# Substitutions in a nanobody designed against a VapC family toxin

The target was a VapC family toxin from a type II toxin-antitoxin system of Pseudomonadota, possibly a single domain of the protein.

Target sequence: MIVLDTHALLWWVNGDSQLSQSALETIEHELLADDGEILISAISAWEIALLVEKERLTLSMAIDDWLDTVEEIEGVRIVAVDAATAVESTRLPESSTKTRQIG

Starting nanobody sequence: QVQLQESGGGLVQAGGSLRLSCAASGITFNNVYMAWYRQTPGKQRERIAIISHRGYTHYVDSVKGRFTISRDDAKNTMYLQMNSLIPEDTAVYYCNLIRLNIPNLPIFWGRGTQVTVSS

Co-folded model of the target and the binder:
């Protein structure tokens, strides 16, 4: 099981040489393995959607359809991590209030 | 529009050989992974062989040493050479293409070709 960040996903899908040979081999091992898993965080999916909105990335279909098709690749999953919970667990809370909701 | 057309399936005696082909139209072979899947009735499709855009290959243990995946990028065609066939190889074989190009739809499937190995 591996997790791709946004850069790794984009470099892999584009065949970009900035993806190291060892990273490519790790991705391909998971892709080909019977029990392999390649996880893409919802944050990375959001970042790609942002690039499309800003016309920094062009797709031949709607972003939602493109993401659904990526998840059809065997062993690839987009994981809905509770981004607010995950981010807050790595940050020191500010002391101005303890009543702030975390969604 | 991308289309994948499998050929070379059929009936073969155990111990025999077949060569499957998958011809692609509407696409050129750059930055694509290609794979062969097979499915028996009542089971999920399984990946049996994959080839990367750089020519790296991987096989599941049940076919390793008997099956060989290859690609001819000039002809936009992938192959599966199937040797030493056994009745357990009987299945519908599917061509699969994963396009490594963000602007396009990343995954395509062929319609499948039946392979039947008689004992």
């Amino acid at each position: 099981m591996i997790v791709l960040d946004t850069h790794a996903l984009l470099w892999w899908v584009n065949g970009d040489s900035q993806l190291s040979q060892s990273a490519l081999e790790t991705i391909e091992h998971e892709l080909l393995a019977d029990d392999g898993e390649i996880l893409i965080s919802a944050i990375s999916a959001w970042e790609i959607a942002l690039l499309v909105e800003k016309e920094r990335l062009t797709l031949s279909m709607a972003i939602d359809d493109w993401l659904d098709t990526v998840e059809e690749i065997e062993g690839v999953r987009i994981v809905a991590v509770d981004a607010a919970t995950a981010v807050e667990s790595t940050r020191l809370p500010e002391s101005s209030t303890k009543t702030r909701q975390i969604g | 529009q991308v289309q994948l057309q499998e050929s070379g399936g059929g009936l073969v005696q155990a111990g025999g050989s077949l060569r499957l082909s998958c011809a692609a139209s509407g696409i050129t072979f750059n930055n694509v992974y290609m794979a062969w899947y097979r499915q028996t009735p009542g089971k999920q499709r399984e990946r049996i062989a994959i080839i990367s855009h750089r020519g790296y290959t991987h096989y599941v243990d049940s076919v390793k040493g008997r099956f060989t995946i290859s690609r001819d990028d000039a002809k936009n065609t992938m192959y599966l050479q199937m040797n030493s066939l056994i009745p357990e190889d009987t299945a519908v074989y599917y061509c699969n293409l994963i396009r490594l190009n963000i602007p396009n739809l990343p995954i395509f499937w062929g319609r499948g070709t039946q392979v039947t190995v008689s004992s």

The target site comprised hydrophobic helical residues, including W12, V13, L31, L32 and W66, the acidic E28, E72 and E74, and loop residues such as S60 and I73. Numbering is sequential along each chain and follows no antibody scheme.

All structures and outcomes were computational predictions rather than measurements. Each candidate was built from, and compared with, the best design so far, termed the template. Substitutions always refer to the binder.

## I98->H and L105->F

Here I98->H with L105->F lowered predicted binding. In CDR3, I98 had rested against target I73, and L105 against target M61 and T69. Added polarity or bulk may have disturbed this packing, but the candidate could not be placed reliably and was dropped.

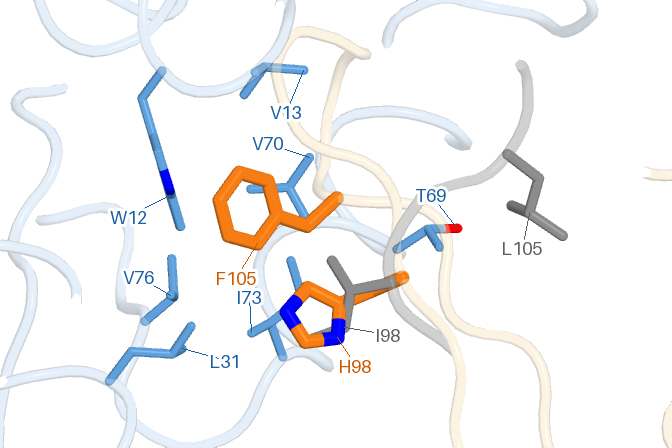
I98->H and L105->F overlaid on the template pose near target V13, T69 and I73, with old side chains gray, new ones orange and target residues blue. The close-ups each come from a single predicted structure, whose polar contacts are dashed; some don't hold up in repeat predictions, and the text doesn't count them.

## Y56->F

Should Y56->F be made, recognition of the target was predicted to continue essentially unaltered. Y56 in CDR2 had only grazed target E28, suggesting that its hydroxyl contributed little at this stage. The new pose was uncertain, and the template was retained.

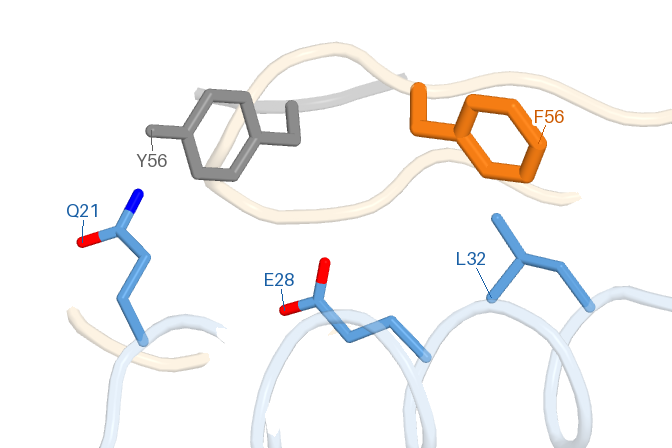
Y56->F beside target Q21, E28 and L32.

## S52->D and I107->G

The binder with S52->D and I107->G was predicted to underperform the template and was discarded. Aspartate introduced negative charge near target E28, while glycine removed a CDR3 side chain that had lain against target T69, E72 and I73. Either could have been costly; no dependable pose emerged.

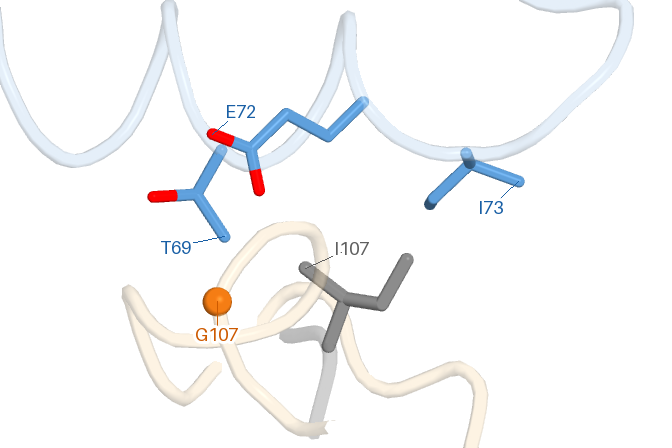
I107->G overlaid on the template pose near target T69, E72 and I73.

## H53->Q and P103->Q

Here H53->Q with P103->Q raised predicted binding, and both were carried forward. Position 53 had no consistent contact before or after, and Q103 preserved proline's backbone hydrogen bonds to target S60. Nearby, binder N104 gained packing with target M61, and binder L105 with target W66. Removing proline may have let CDR3 settle, although neither substitution was tested alone.

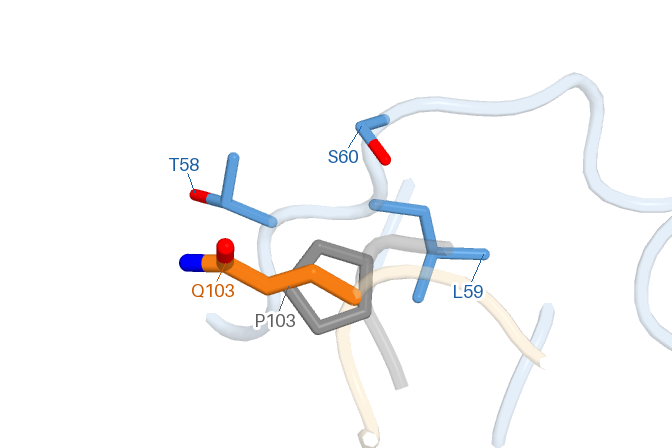
P103->Q beside target T58, L59 and S60.

## S52->F and I107->S

With S52->F and I107->S in place, recognition was expected to deteriorate sharply, so the template stood. Phenylalanine may have crowded target E28, which S52 had only brushed, while serine removed hydrophobic bulk facing target T69 and E72. The binding geometry remained unresolved.

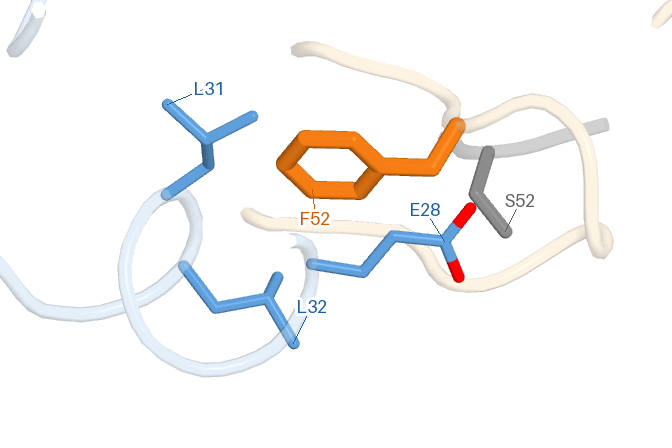
S52->F beside target E28, L31 and L32.

## N31->S and Y33->Q

The binder with N31->S and Y33->Q fell far below the template in predicted binding and was set aside. In CDR1, N31 had touched the target only lightly, whereas Y33 had hydrogen-bonded to target W12 and E28 and packed against E28, L31 and L32. Glutamine may have replaced these interactions poorly, though no reliable pose was available to check.

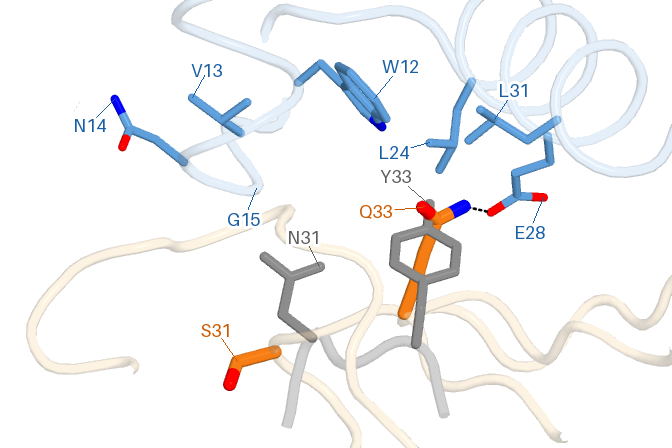
N31->S and Y33->Q beside target W12, N14, E28 and L31.

## Y33->Q and Y56->R

Here Y33->Q with Y56->R greatly lowered predicted binding, and neither was kept. Y56 had merely skirted target E28 and L32, making loss of the Y33 interactions a plausible cause. The pose was uncertain, however, and an arginine effect could not be excluded.

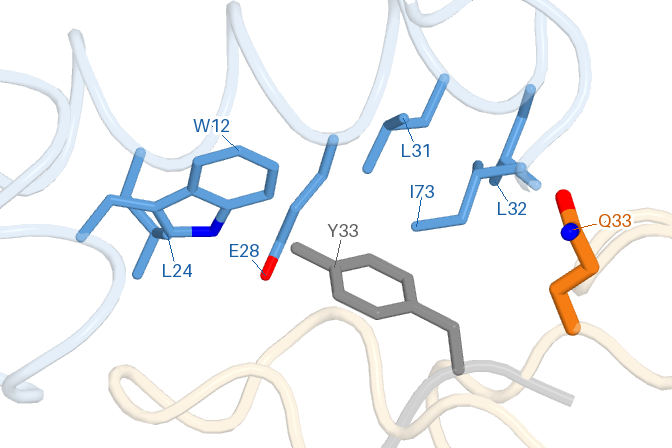
Y33->Q beside target W12, E28, L31 and L32.

## N31->G and Y33->R

Should N31->G and Y33->R be made together, recognition was predicted to deteriorate severely. The pair removed both the tyrosine bonded to target W12 and E28 and the asparagine side chain near target N14; glycine may also have loosened CDR1. The candidate had no trustworthy pose, and the template was unchanged.

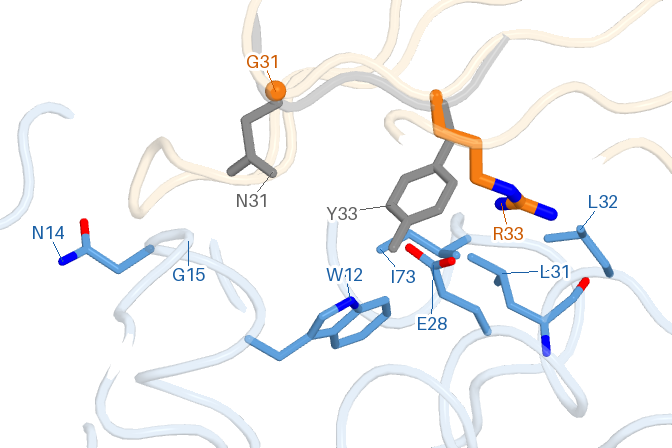
N31->G and Y33->R overlaid on the template pose near target W12, N14 and E28.

## Y33->M and N101->S

The binder with Y33->M and N101->S was predicted to underperform the template by a wide margin and was dropped. Methionine lacked tyrosine's hydrogen-bonding hydroxyl, whereas N101 had bonded to target V13 through backbone atoms that serine also possessed. This pointed tentatively to position 33, although the complex was poorly defined.

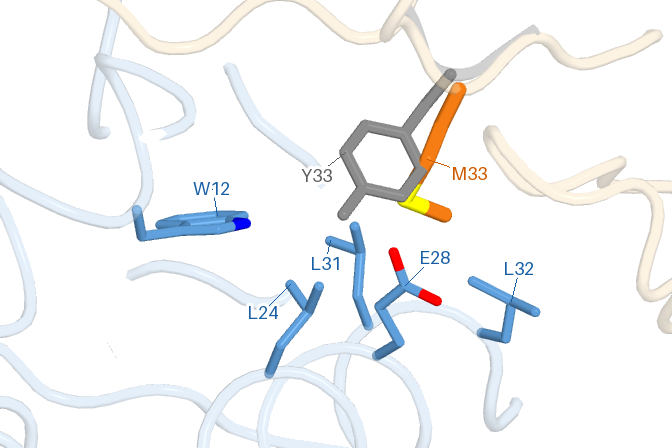
Y33->M overlaid on the template pose near target W12, E28 and L31.

## I50->D

Here I50->D alone sharply lowered predicted binding and was rejected. I50 in CDR2 had packed against target L32. No firm pose was obtained, but a short, charged side chain was probably a poor partner for that leucine.

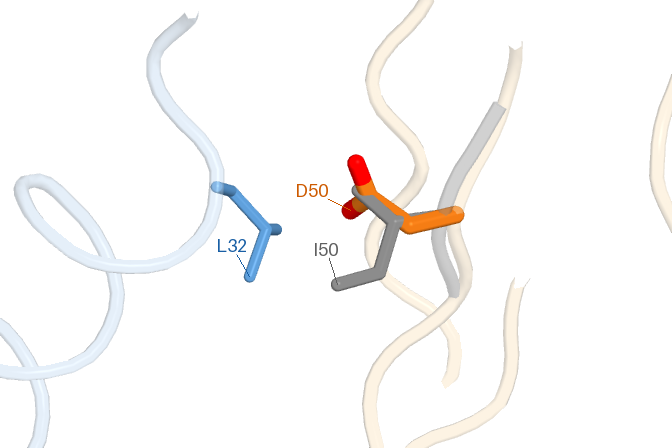
I50->D overlaid on the template pose near target L32.

## T57->I and Y59->V

With T57->I and Y59->V, recognition was expected to improve, and this candidate became the template. Position 57 still only grazed target L32, position 59 still lacked a stable contact, and binder H58 lost its packing with target A33. The contacts did not explain the gain.

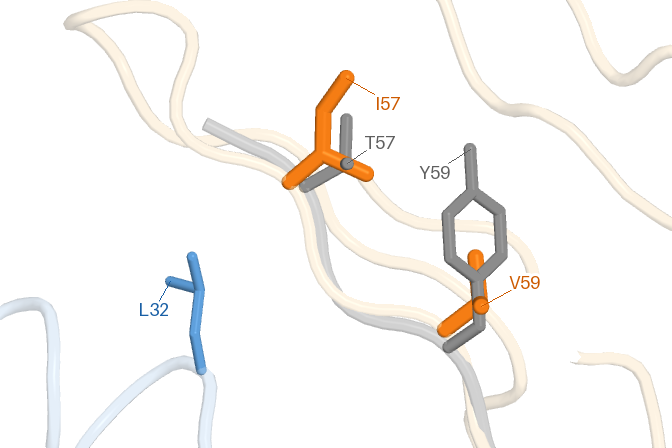
T57->I and Y59->V shown with target L32.

## Y56->L and L100->F

The binder with Y56->L and L100->F roughly matched the template in predicted binding and was not adopted. L56 packed against target L32, and F100 added target I73 to leucine's contacts with W12 and V13. Binder Y33 meanwhile lost its packing with target W12, possibly offsetting these additions.

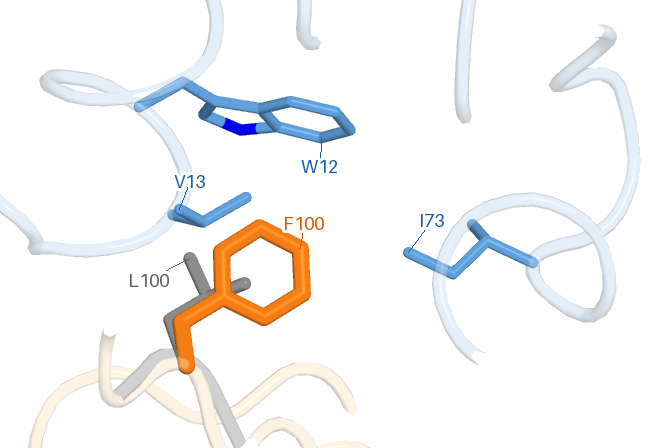
L100->F beside target W12, V13 and I73.

## Y33->R and P106->S

Here Y33->R with P106->S greatly raised predicted binding, and both entered the template. R33 exchanged tyrosine's hydrogen bonds and packing for a salt bridge with target E28, while position 106 stayed marginal to target T69. At target E74, a salt bridge from binder R45 replaced a hydrogen bond from binder Y37. Binder N31 gained a hydrogen bond to the target N14 backbone, while binder R47 and S52 lost theirs to target L32 and E28, respectively.

Charge pairing plausibly suited these acidic residues. Yet Y33->R had fared badly alongside N31->G, so any benefit may have depended on N31, S106 or the intervening CDR2 substitutions.

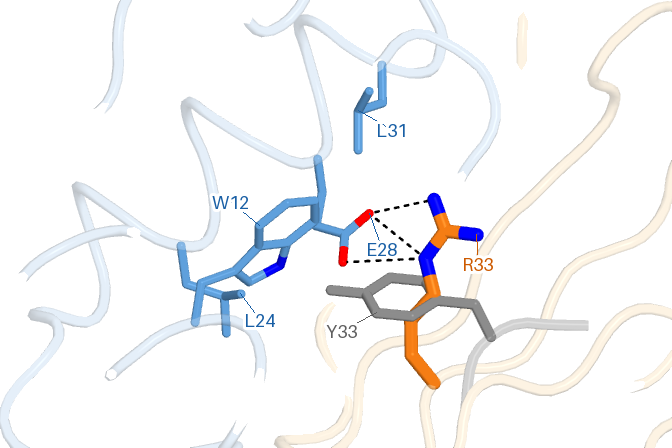
Y33->R beside target W12, L24, E28 and L31.

## L105->I and I107->H

Should L105->I and I107->H be made, recognition was predicted to deteriorate greatly; neither was retained. I105 no longer reached target V70, and H107 traded packing against target T69 for a hydrogen bond to its backbone. The salt bridge from binder R45 to target E74 also disappeared. New contacts elsewhere apparently did not compensate.

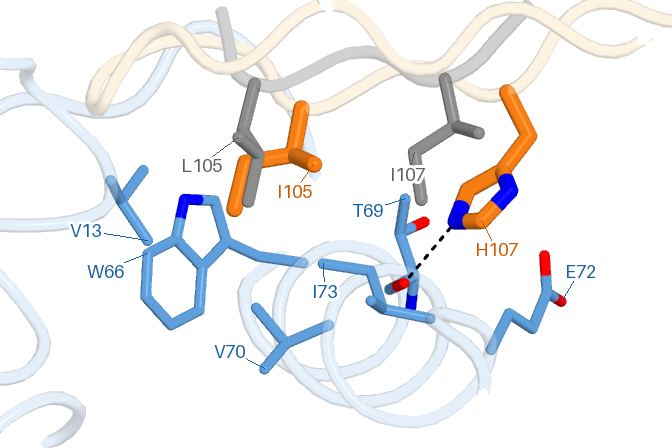
L105->I and I107->H beside target W66, T69, V70 and I73.

## H58->V and R99->N

The binder with H58->V and R99->N was predicted to outbind the template and replaced it. V58 kept histidine's packing with target H29 and L32 and added E28, while position 99 still made no persistent contact. Binder Y56 gained a hydrogen bond to target H29, and binder R47 to the target G36 backbone. A closer CDR2 fit was plausible, but an indirect contribution from N99 remained possible.

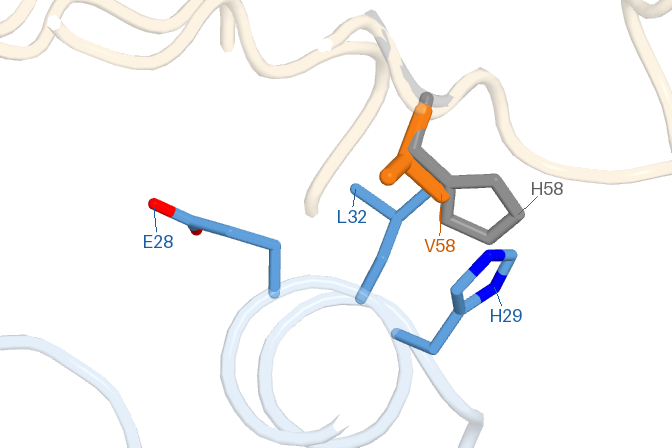
H58->V beside target E28, H29 and L32.

## S106->N and I107->K

Here S106->N with I107->K severely lowered predicted binding, leaving the template in place. S106 had scarcely met target T69, whereas I107 had packed against target T69, E72 and I73. Despite the nearby glutamate, a long, charged lysine may have fitted poorly. The pose could not be established.

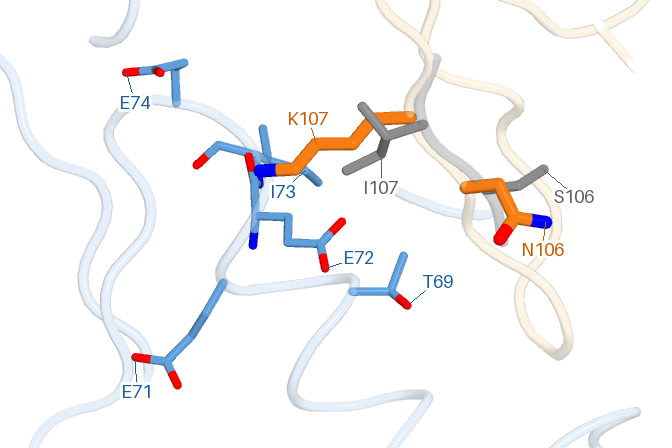
S106->N and I107->K overlaid on the template pose near target T69, E72 and I73.

## I50->W

With I50->W, recognition was expected to deteriorate sharply, so isoleucine stayed. Tryptophan extended the packing from target L32 to E28 and L31 and hydrogen-bonded to E28. However, binder R47 lost contacts with target L32 and G36, and binder V58 with target H29, suggesting that the large ring displaced its neighbors.

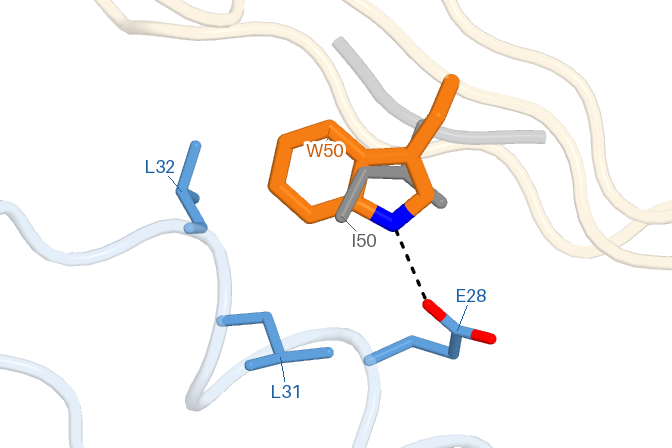
I50->W beside target E28, L31 and L32.

## I107->V

The binder with I107->V outbound the template in the predictions and succeeded it. Valine kept contact with target E72 but gave up T69 and I73, and binder W109 lost its packing with target E74. These losses did not explain the gain, although a smaller, still branched and hydrophobic side chain may have fitted more easily.

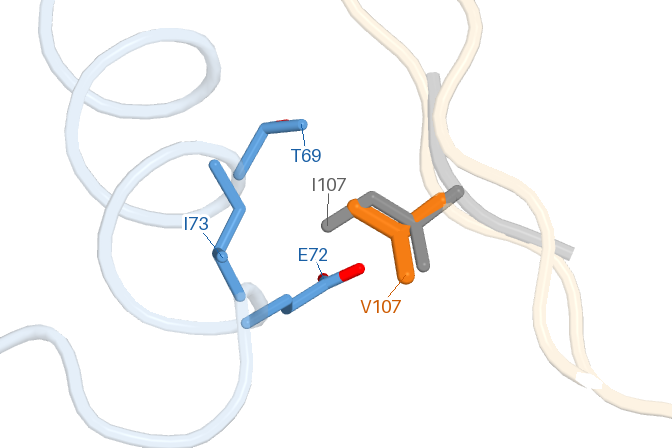
I107->V beside target T69, E72 and I73.

## I102->L

Here I102->L kept predicted binding about steady and was not carried forward. Leucine preserved the packing with target L10, N14 and L57 and the backbone hydrogen bonds to target N14 and W66, adding packing against W66. This pocket appeared to accept either isomer.

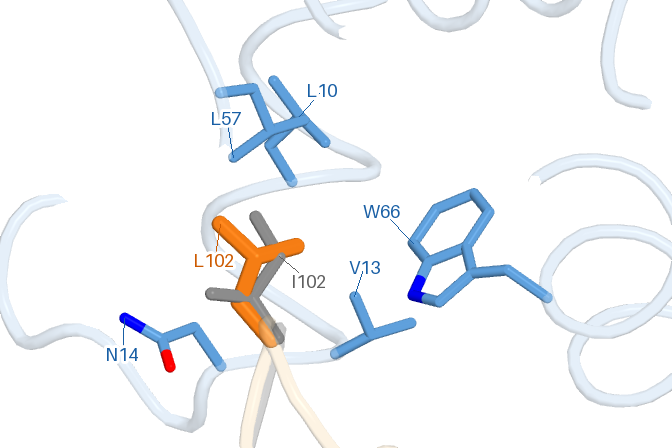
I102->L beside target L10, N14, L57 and W66.

## Resulting design and interface preferences

The best design carried Y33->R, H53->Q, T57->I, H58->V, Y59->V, R99->N, P103->Q, P106->S and I107->V. Its predicted binding was far better than that of the starting nanobody, and its interface was modelled with confidence.

Final sequence: QVQLQESGGGLVQAGGSLRLSCAASGITFNNVRMAWYRQTPGKQRERIAIISQRGYIVVVDSVKGRFTISRDDAKNTMYLQMNSLIPEDTAVYYCNLINLNIQNLSVFWGRGTQVTVSS

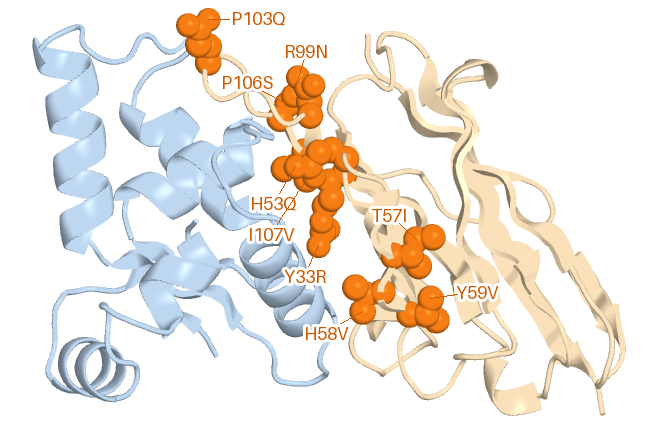
The final complex, with the target pale blue, the binder pale orange and side chains differing from the start as orange spheres.

The predictions favored a binder that combined aliphatic packing with complementary charge. Binder I50 and V58 covered target L32, binder L105 met target V13, W66, T69 and V70, and either isoleucine or leucine served at position 102. Valine was the best residue tested at 107. Binder R33 and R45 paired with target E28 and E74, respectively, although R33 was favored only in designs containing N31 and S106. Hydrogen bonds from binder N31, R47, R54 and Y56, and from the CDR3 backbone at 101 to 103, supported this arrangement.

The predictions most clearly disfavored an acidic or very bulky residue at position 50. Glycine, serine, histidine or lysine at 107, glutamine or methionine at 33, and replacements of N31 or L105 also accompanied losses, though only in paired substitutions. Overall, they favored side chains sized to fit their surroundings over those that simply added contacts.